# Mutations in a nanobody directed at an HTH arsR-type domain-containing protein

The target is a bacterial HTH arsR-type domain-containing protein.

Target sequence: MSDNKPTMNCDECPHDNCNRKVAKTEVSDDVLYDLAEVFKVFGDSTRIRIISALMDGEMCVYHLSEKLNMGQSAISHQLRILRSAGLVRPRKEGKESYYSLDDEHVEEIFGAGLAHVLHKGGMLDV

Starting nanobody, numbered sequentially along the chain: QVQLQESGGGLVQAGGSLRLSCAASGTSIEIYNWGWYRQAPGKQREWVAGINVLGSTNYADFVKGRFTISRDNAKNTVFLQMNSLKPEDTAVYYCNRALARNRRPLGPWGKGTQVTVSS

Predicted starting complex, target first:
Amino acid sequence: MSDNKPTMNCDECPHDNCNRKVAKTEVSDDVLYDLAEVFKVFGDSTRIRIISALMDGEMCVYHLSEKLNMGQSAISHQLRILRSAGLVRPRKEGKESYYSLDDEHVEEIFGAGLAHVLHKGGMLDV
Amino acid sequence: QVQLQESGGGLVQAGGSLRLSCAASGTSIEIYNWGWYRQAPGKQREWVAGINVLGSTNYADFVKGRFTISRDNAKNTVFLQMNSLKPEDTAVYYCNRALARNRRPLGPWGKGTQVTVSS
């Protein structure tokens, strides 16, 4: 049985990270896992369309259904997924439930992602 | 740290026009929603106009059809074109980042720019 893998030779590496003096972070692997789950929820075209619509303010299921030309049950399903991930929150007013983006961080993630996609400078395929 | 510099105000006759500028530093304007707000003496600051990250605009009823919010991401600047000005538009005007949910300004505030409309 041969389990020998080549090890990285830090004496031949010209980069400072071979120094192994990387600043410690307080972010555990569990937090990184949760972060990945949040981005998986963002990474859906239907859910991105809902988030985009909510950048204009809160909306009920009916209004989202009309704006996105989607069935109300499909919208409700997606809102439940978004709510479970902490990306939207409901507000009750009488018999109506209105949804909005949960906080400023959700708006910042969307805005930064959109800016990145719209920015077309300098990238090369390797 | 975010710093906001409003400019372009002044004294103008009723029916006139002004273009306000909001130069931002310490942040990129393109990743946030932005709003213009105004405060007349003795009154609370009130929302006037907004632009979201997608470029969609909306306006308070009292300025609709007369004002136009815009932005230039390359200059990191938000604008307010004010046409058909009325004496009741007299106020100090401020810009800020704004929440989509309720247009709440995120701060900090700049010094604002005074607009005075004479009859």

All structures and binding effects described here are computed, and however plausible, none has been measured.

## Round 1: glutamate in place of Asn33

The starting design serves as the first baseline. Its Asn33, in CDR1, forms a hydrogen bond with the backbone of target Met55. With glutamate here, the nanobody is predicted to bind far worse, and the model cannot place it reliably. Glutamate is longer and lacks the amide's hydrogen bond donor, and its charge may also be unwelcome near target Glu107.

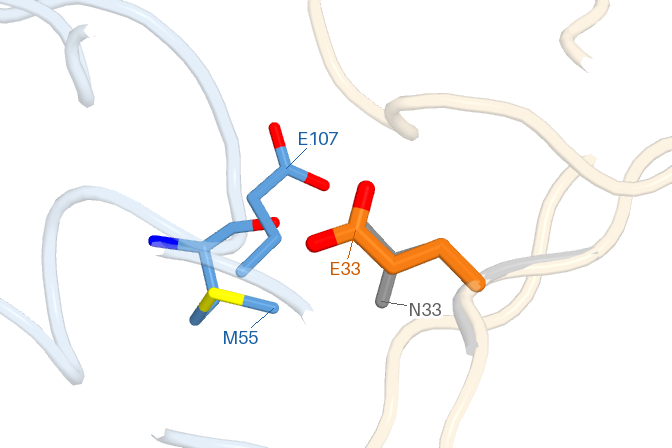
Glutamate in place of Asn33, overlaid on the baseline pose near target Met55 and Glu107, with the old side chain gray, the new one orange and target residues blue. The close-ups each come from a single predicted structure, whose polar contacts are dashed; some don't hold up in repeat predictions, and the text doesn't count them.

## Round 2: tyrosine in place of Asn33

Tyrosine next replaces the same asparagine, the partner of the target's Met55 backbone. The mutation is predicted to be severely damaging and leaves no dependable binding mode. Since both a neutral ring and an acid fare badly, the position probably has room only for a compact polar group.

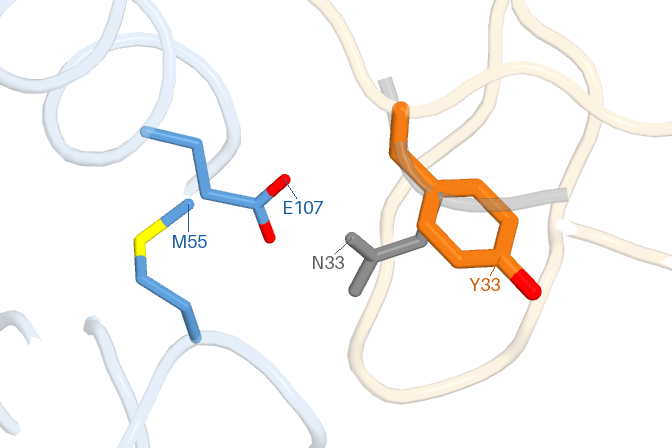
Tyrosine in place of Asn33, with target Met55 and Glu107.

## Round 3: serine in place of Tyr32

In CDR1, Tyr32 rests against target Glu108. With serine in its place, the modelled interface improves greatly, and this design becomes the baseline.

Ser32 keeps the contact and adds a hydrogen bond to Glu108. Nearby, the nanobody's Asn33 switches its bond from the Met55 backbone to Glu107, while its Val53 and Leu54 gain contacts with target Gly111 and Met55, respectively. Removing the ring probably lets the loops settle more snugly, with a short hydroxyl group well placed to donate to the carboxylate.

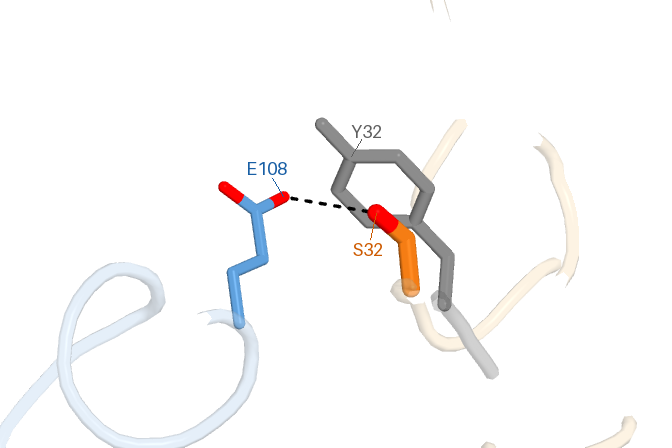
Serine in place of Tyr32, with target Glu108.

## Round 4: threonine in place of Ser32

Threonine adds a methyl group to Ser32, which touches and hydrogen-bonds to target Glu108. The change is computed to be unfavorable, so serine stays. Thr32 touches Glu108 without bonding to it, and CDR3 loses contacts with target Asp103 and the Leu101 backbone. The branched side chain may hold its hydroxyl at an unsuitable angle.

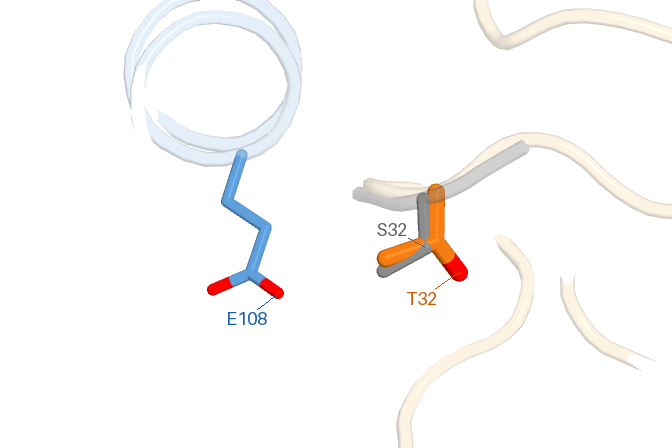
Threonine in place of Ser32, with target Glu108.

## Round 5: aspartate in place of Glu30

In the baseline, Glu30 of CDR1 lies against target Ala115 and forms a hydrogen bond with His119. Shortening it to aspartate makes the nanobody far less likely to bind, by the model, which finds no convincing placement. The charge is unchanged, so reach is the likely issue: glutamate can extend past Ala115 to the histidine.

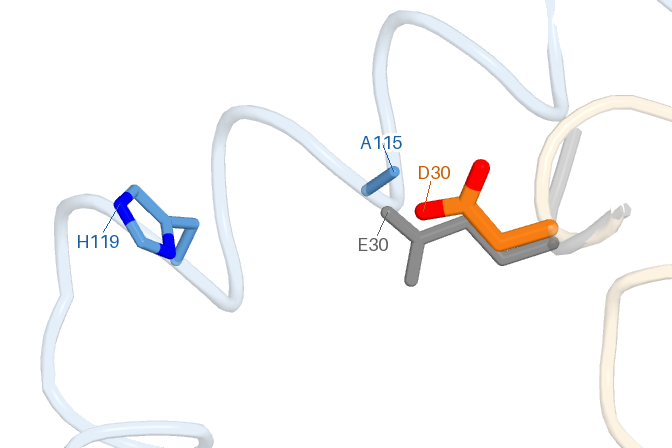
Aspartate in place of Glu30, with target Ala115 and His119.

## Round 6: phenylalanine in place of Leu54

The nanobody's Leu54, in CDR2, nestles among target Ser52, Met55 and Phe110. Phenylalanine here is predicted to bind much worse, and the arrangement of the complex becomes uncertain. Although this patch is largely hydrophobic, a broad, rigid ring may not fit the space that leucine occupies.

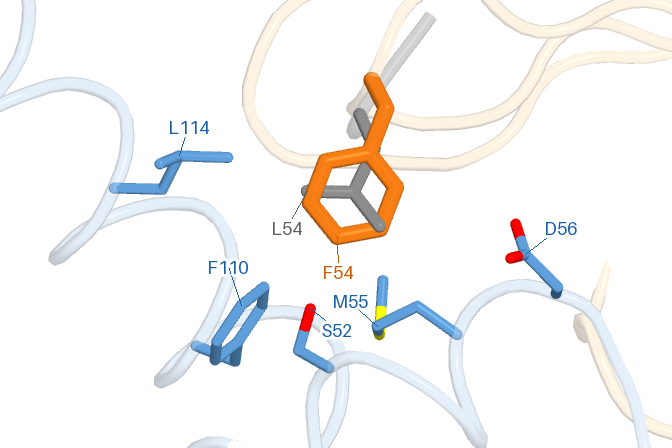
Phenylalanine in place of the nanobody's Leu54, with target Ser52, Met55, Asp56, Phe110 and Leu114.

## Round 7: serine in place of Asn52

Asn52 of the nanobody's CDR2 hydrogen-bonds to both target Asp56 and the Met55 backbone. When serine replaces it, the modelled interface deteriorates, and the mutation is dropped.

The serine retains only the bond to Asp56. The nanobody's Asn33 returns from Glu107 to the Met55 backbone, and its Val53 loses touch with target Phe110 and Gly111. The amide's ability to bridge two partners seems to hold the neighboring residues in position.

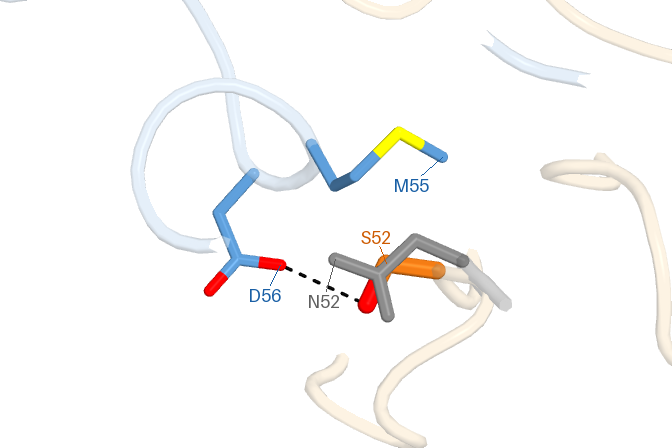
Serine in place of the nanobody's Asn52, with target Met55 and Asp56.

## Round 8: glutamate in place of Arg103

This mutation reverses the charge of the nanobody's Arg103, a CDR3 residue with no lasting contact to the target. It is computed to be highly unfavorable, and no reliable complex emerges. Direct contacts do not explain this result. An added negative charge may be repelled by the acidic target surface, or the loop may change shape.

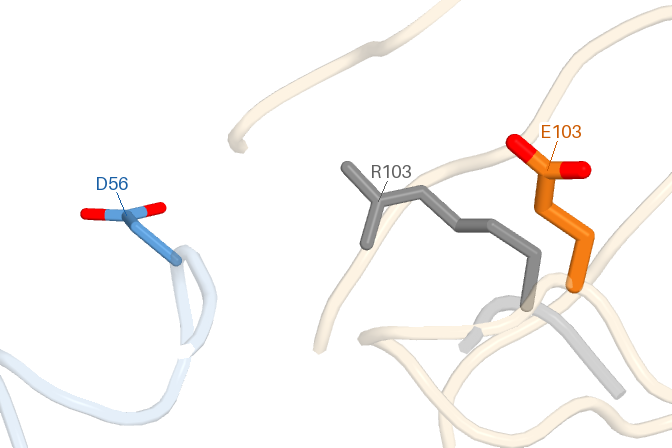
Glutamate in place of the nanobody's Arg103, with target Asp56.

## Round 9: methionine in place of Leu99

Leu99 in CDR3 leans on target Asp103 and Glu104. Methionine is predicted to be tolerated, with no clear gain, and the baseline keeps leucine. Met99 touches only Asp103, which suggests that a flexible nonpolar side chain of similar size can serve without reproducing every contact.

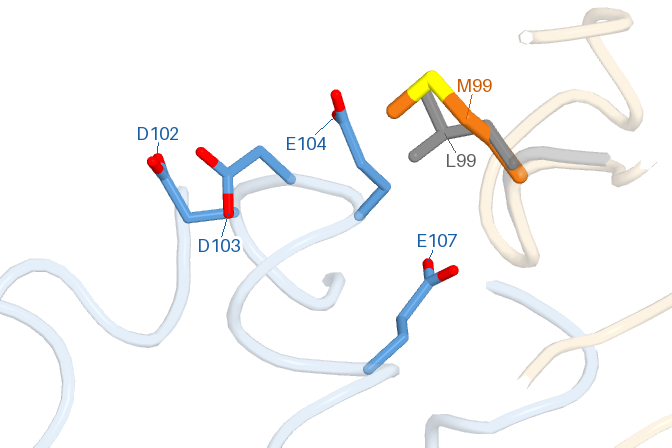
Methionine in place of Leu99, with target Asp102, Asp103, Glu104 and Glu107.

## Round 10: serine in place of Ala100

Ala100 of CDR3 touches target Met55, and its backbone hydrogen-bonds to Glu107. With serine, the nanobody is predicted to bind about as well as before, so alanine remains. The serine preserves both interactions and adds a side-chain bond to Glu107. That bond may merely repay the cost of removing water from the two polar groups.

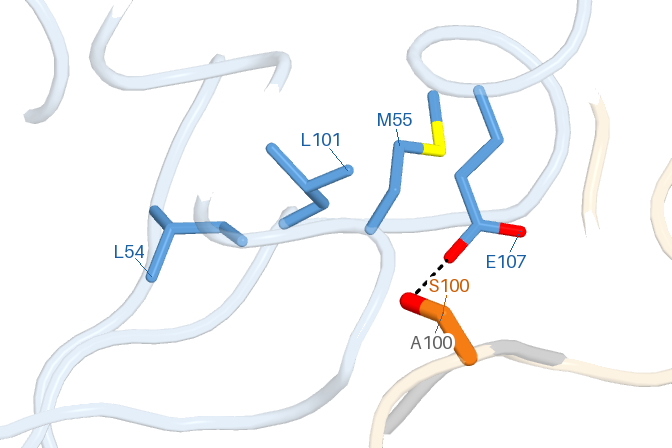
Serine in place of the nanobody's Ala100, with target Leu54, Met55, Leu101 and Glu107.

## Round 11: lysine in place of Asn33

Lysine brings a positive charge to the site of Asn33, which now hydrogen-bonds to target Glu107. The variant is less likely to bind, by the model, and is set aside.

Lys33 only grazes target Met55, Asp56 and Glu107. The nanobody's Ile31 gains contact with Glu108, but its Val53 loses Gly111. Despite the complementary charge, lysine is probably too long to bond where asparagine does, consistent with the other large replacements here.

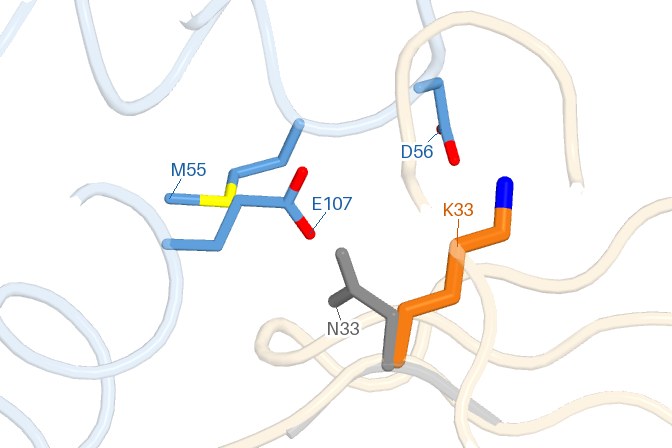
Lysine in place of Asn33, with target Met55, Asp56 and Glu107.

## Round 12: aspartate in place of Ser56

The nanobody's Ser56, in CDR2, forms a hydrogen bond with the target's Asp56. Aspartate at this position is predicted to be very damaging, and the model settles on no trustworthy pose. The likely cause is that a hydrogen bond donor gives way to a carboxylate facing another carboxylate.

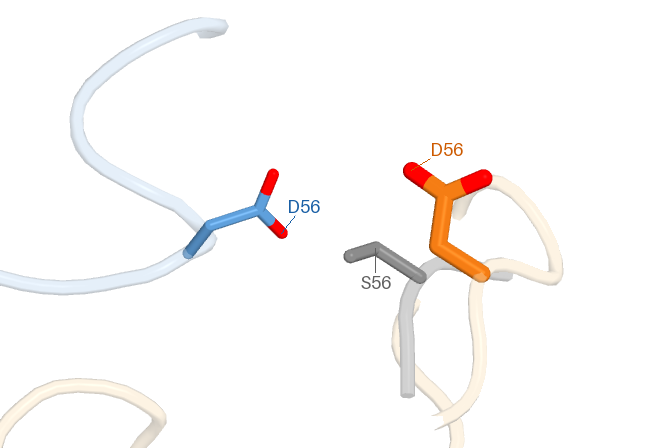
Aspartate in place of the nanobody's Ser56, with target Asp56.

## Round 13: leucine in place of Ser56

Leucine offers a nonpolar alternative to the same serine and its bond with target Asp56. The modelled interface deteriorates sharply, again without a well-defined placement. Removing the donor thus appears costly even without charge repulsion, perhaps because leucine shields the target's carboxylate from water while offering it no partner.

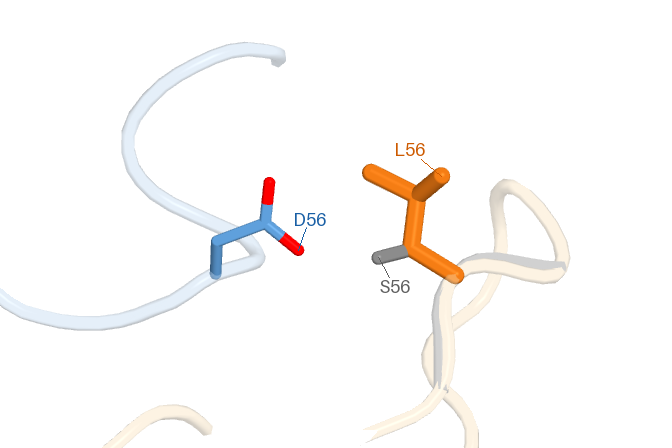
Leucine in place of the nanobody's Ser56, overlaid on the baseline pose beside target Asp56.

## Round 14: tyrosine in place of Leu106

Leu106 of CDR3 sits against target Glu104. Tyrosine here is predicted to be advantageous and joins Ser32 in the new baseline.

Tyr106 spans Glu104 and Glu108 and hydrogen-bonds to the latter. The ring plausibly covers the nonpolar stems of the glutamates while its hydroxyl engages a charged tip. This seems to outweigh two losses, the contact of nanobody Leu99 with target Asp103 and the bond from nanobody Arg101 to the target's Leu101 backbone.

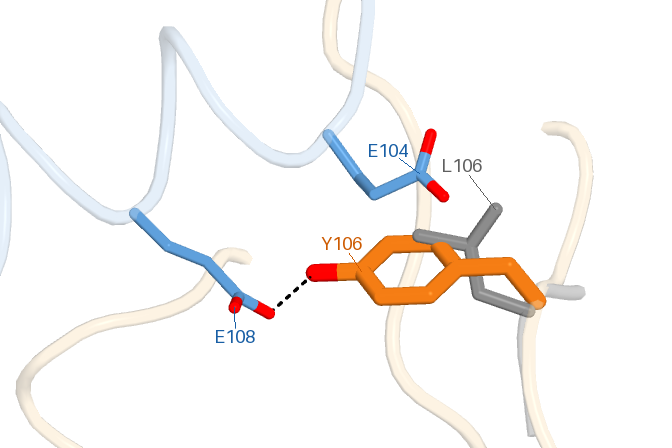
Tyrosine in place of Leu106, with target Glu104 and Glu108.

## Round 15: phenylalanine in place of Leu99

Phenylalanine replaces Leu99, whose remaining partner is target Glu104. The nanobody is predicted to bind worse, so leucine is retained.

Phe99 nevertheless reaches target Asp102, Asp103, Glu104 and Glu107, and the nanobody's Arg101 regains its bond to the Leu101 backbone. The added contacts do not account for the outcome. Possibly the ring, bulkier than leucine or methionine, covers acidic groups that are better left in water.

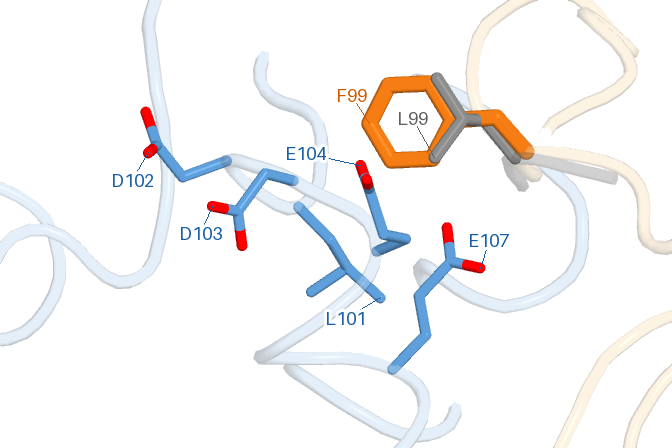
Phenylalanine in place of Leu99, with target Leu101, Asp102, Asp103, Glu104 and Glu107.

## Round 16: proline in place of Glu30

Glu30 still touches target Ala115 and bonds to His119. Exchanging it for proline is computed to be strongly unfavorable, with the nanobody's position left unresolved. Like aspartate, proline probably falls short of the histidine, and its ring may also distort the CDR1 backbone.

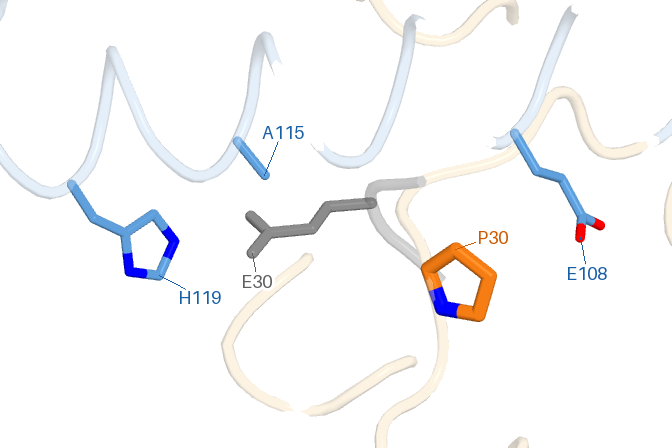
Proline in place of Glu30, overlaid on the baseline pose near target Glu108, Ala115 and His119.

## Round 17: histidine in place of Ser56

Histidine now takes the place of the nanobody's Ser56, the hydrogen bond partner of target Asp56. The design is more likely to bind, by the model, and becomes the baseline.

His56 keeps the bond and also lies against the aspartate, although the nanobody's Leu54 loses contact with target Ser52. Unlike aspartate or leucine, histidine can donate a side-chain hydrogen bond, and it offers more surface than serine. Bulk therefore seems acceptable here when a donor comes with it.

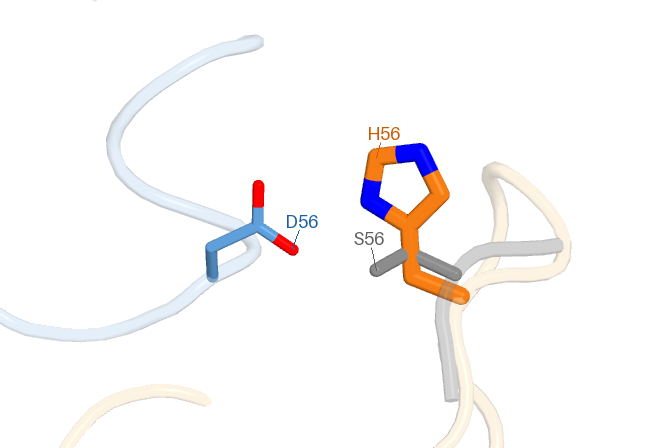
Histidine in place of the nanobody's Ser56, with target Asp56.

## Round 18: lysine in place of Asn33

Lysine again replaces Asn33, still bonded to target Glu107, this time in a baseline carrying Tyr106 and His56. The variant is predicted to bind far worse and is not kept. Lys33 makes no persistent contact, and the nanobody's Val53 loses target Phe110. The repeat supports the inference that fit matters more than charge at this position.

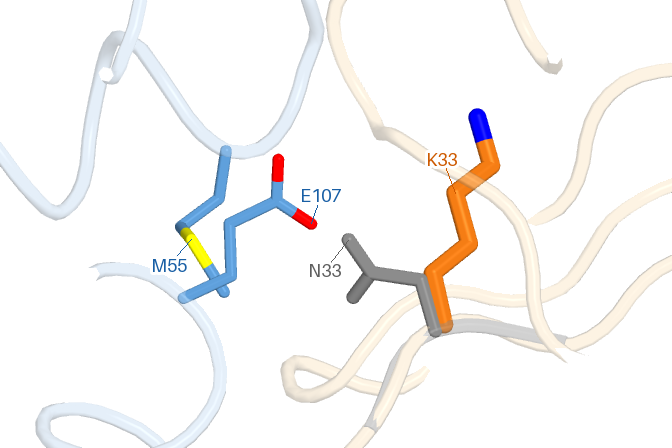
Lysine in place of Asn33, with target Met55 and Glu107.

## The resulting design

The best design carries serine in place of Tyr32, histidine in place of Ser56 and tyrosine in place of Leu106. It is predicted to bind far better than the starting nanobody, and its interface is modelled with confidence.

Final sequence: QVQLQESGGGLVQAGGSLRLSCAASGTSIEISNWGWYRQAPGKQREWVAGINVLGHTNYADFVKGRFTISRDNAKNTVFLQMNSLKPEDTAVYYCNRALARNRRPYGPWGKGTQVTVSS

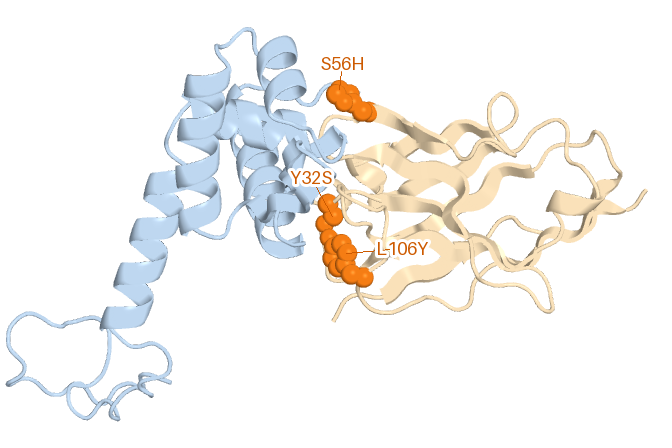
The whole final complex, with the target pale blue, the nanobody pale orange and the side chains that differ from the start as orange spheres.

## What the target wants from a binder

The predictions favor well-placed hydrogen bond donors facing the target's acidic residues. Target Glu108 pairs with the nanobody's small Ser32 and with Tyr106, and also forms a salt bridge with its Arg97, which was not varied. Glu107 takes bonds from the compact Asn33 and the backbone of binder residue 100, where alanine or serine serves. Target Asp56 is best met by asparagine at binder position 52 and histidine at 56.

The nonpolar surface around target Met55, Phe110, Gly111 and Ala112 is covered by the binder's aliphatic Ile31, Val53 and Leu54, of which only the leucine was varied. Target His119 appears to need the full reach of glutamate at binder position 30, while position 99 accepts leucine or methionine.

In the binder, the predictions argue against large side chains at 33, tyrosine or threonine at 32, shorter residues at 30 or 52, phenylalanine at 54 or 99, side chains without a donor at 56, and new acids at 33, 56 or 103. Additional contacts seem to help only when the side chain suits both the available space and the polarity of the target.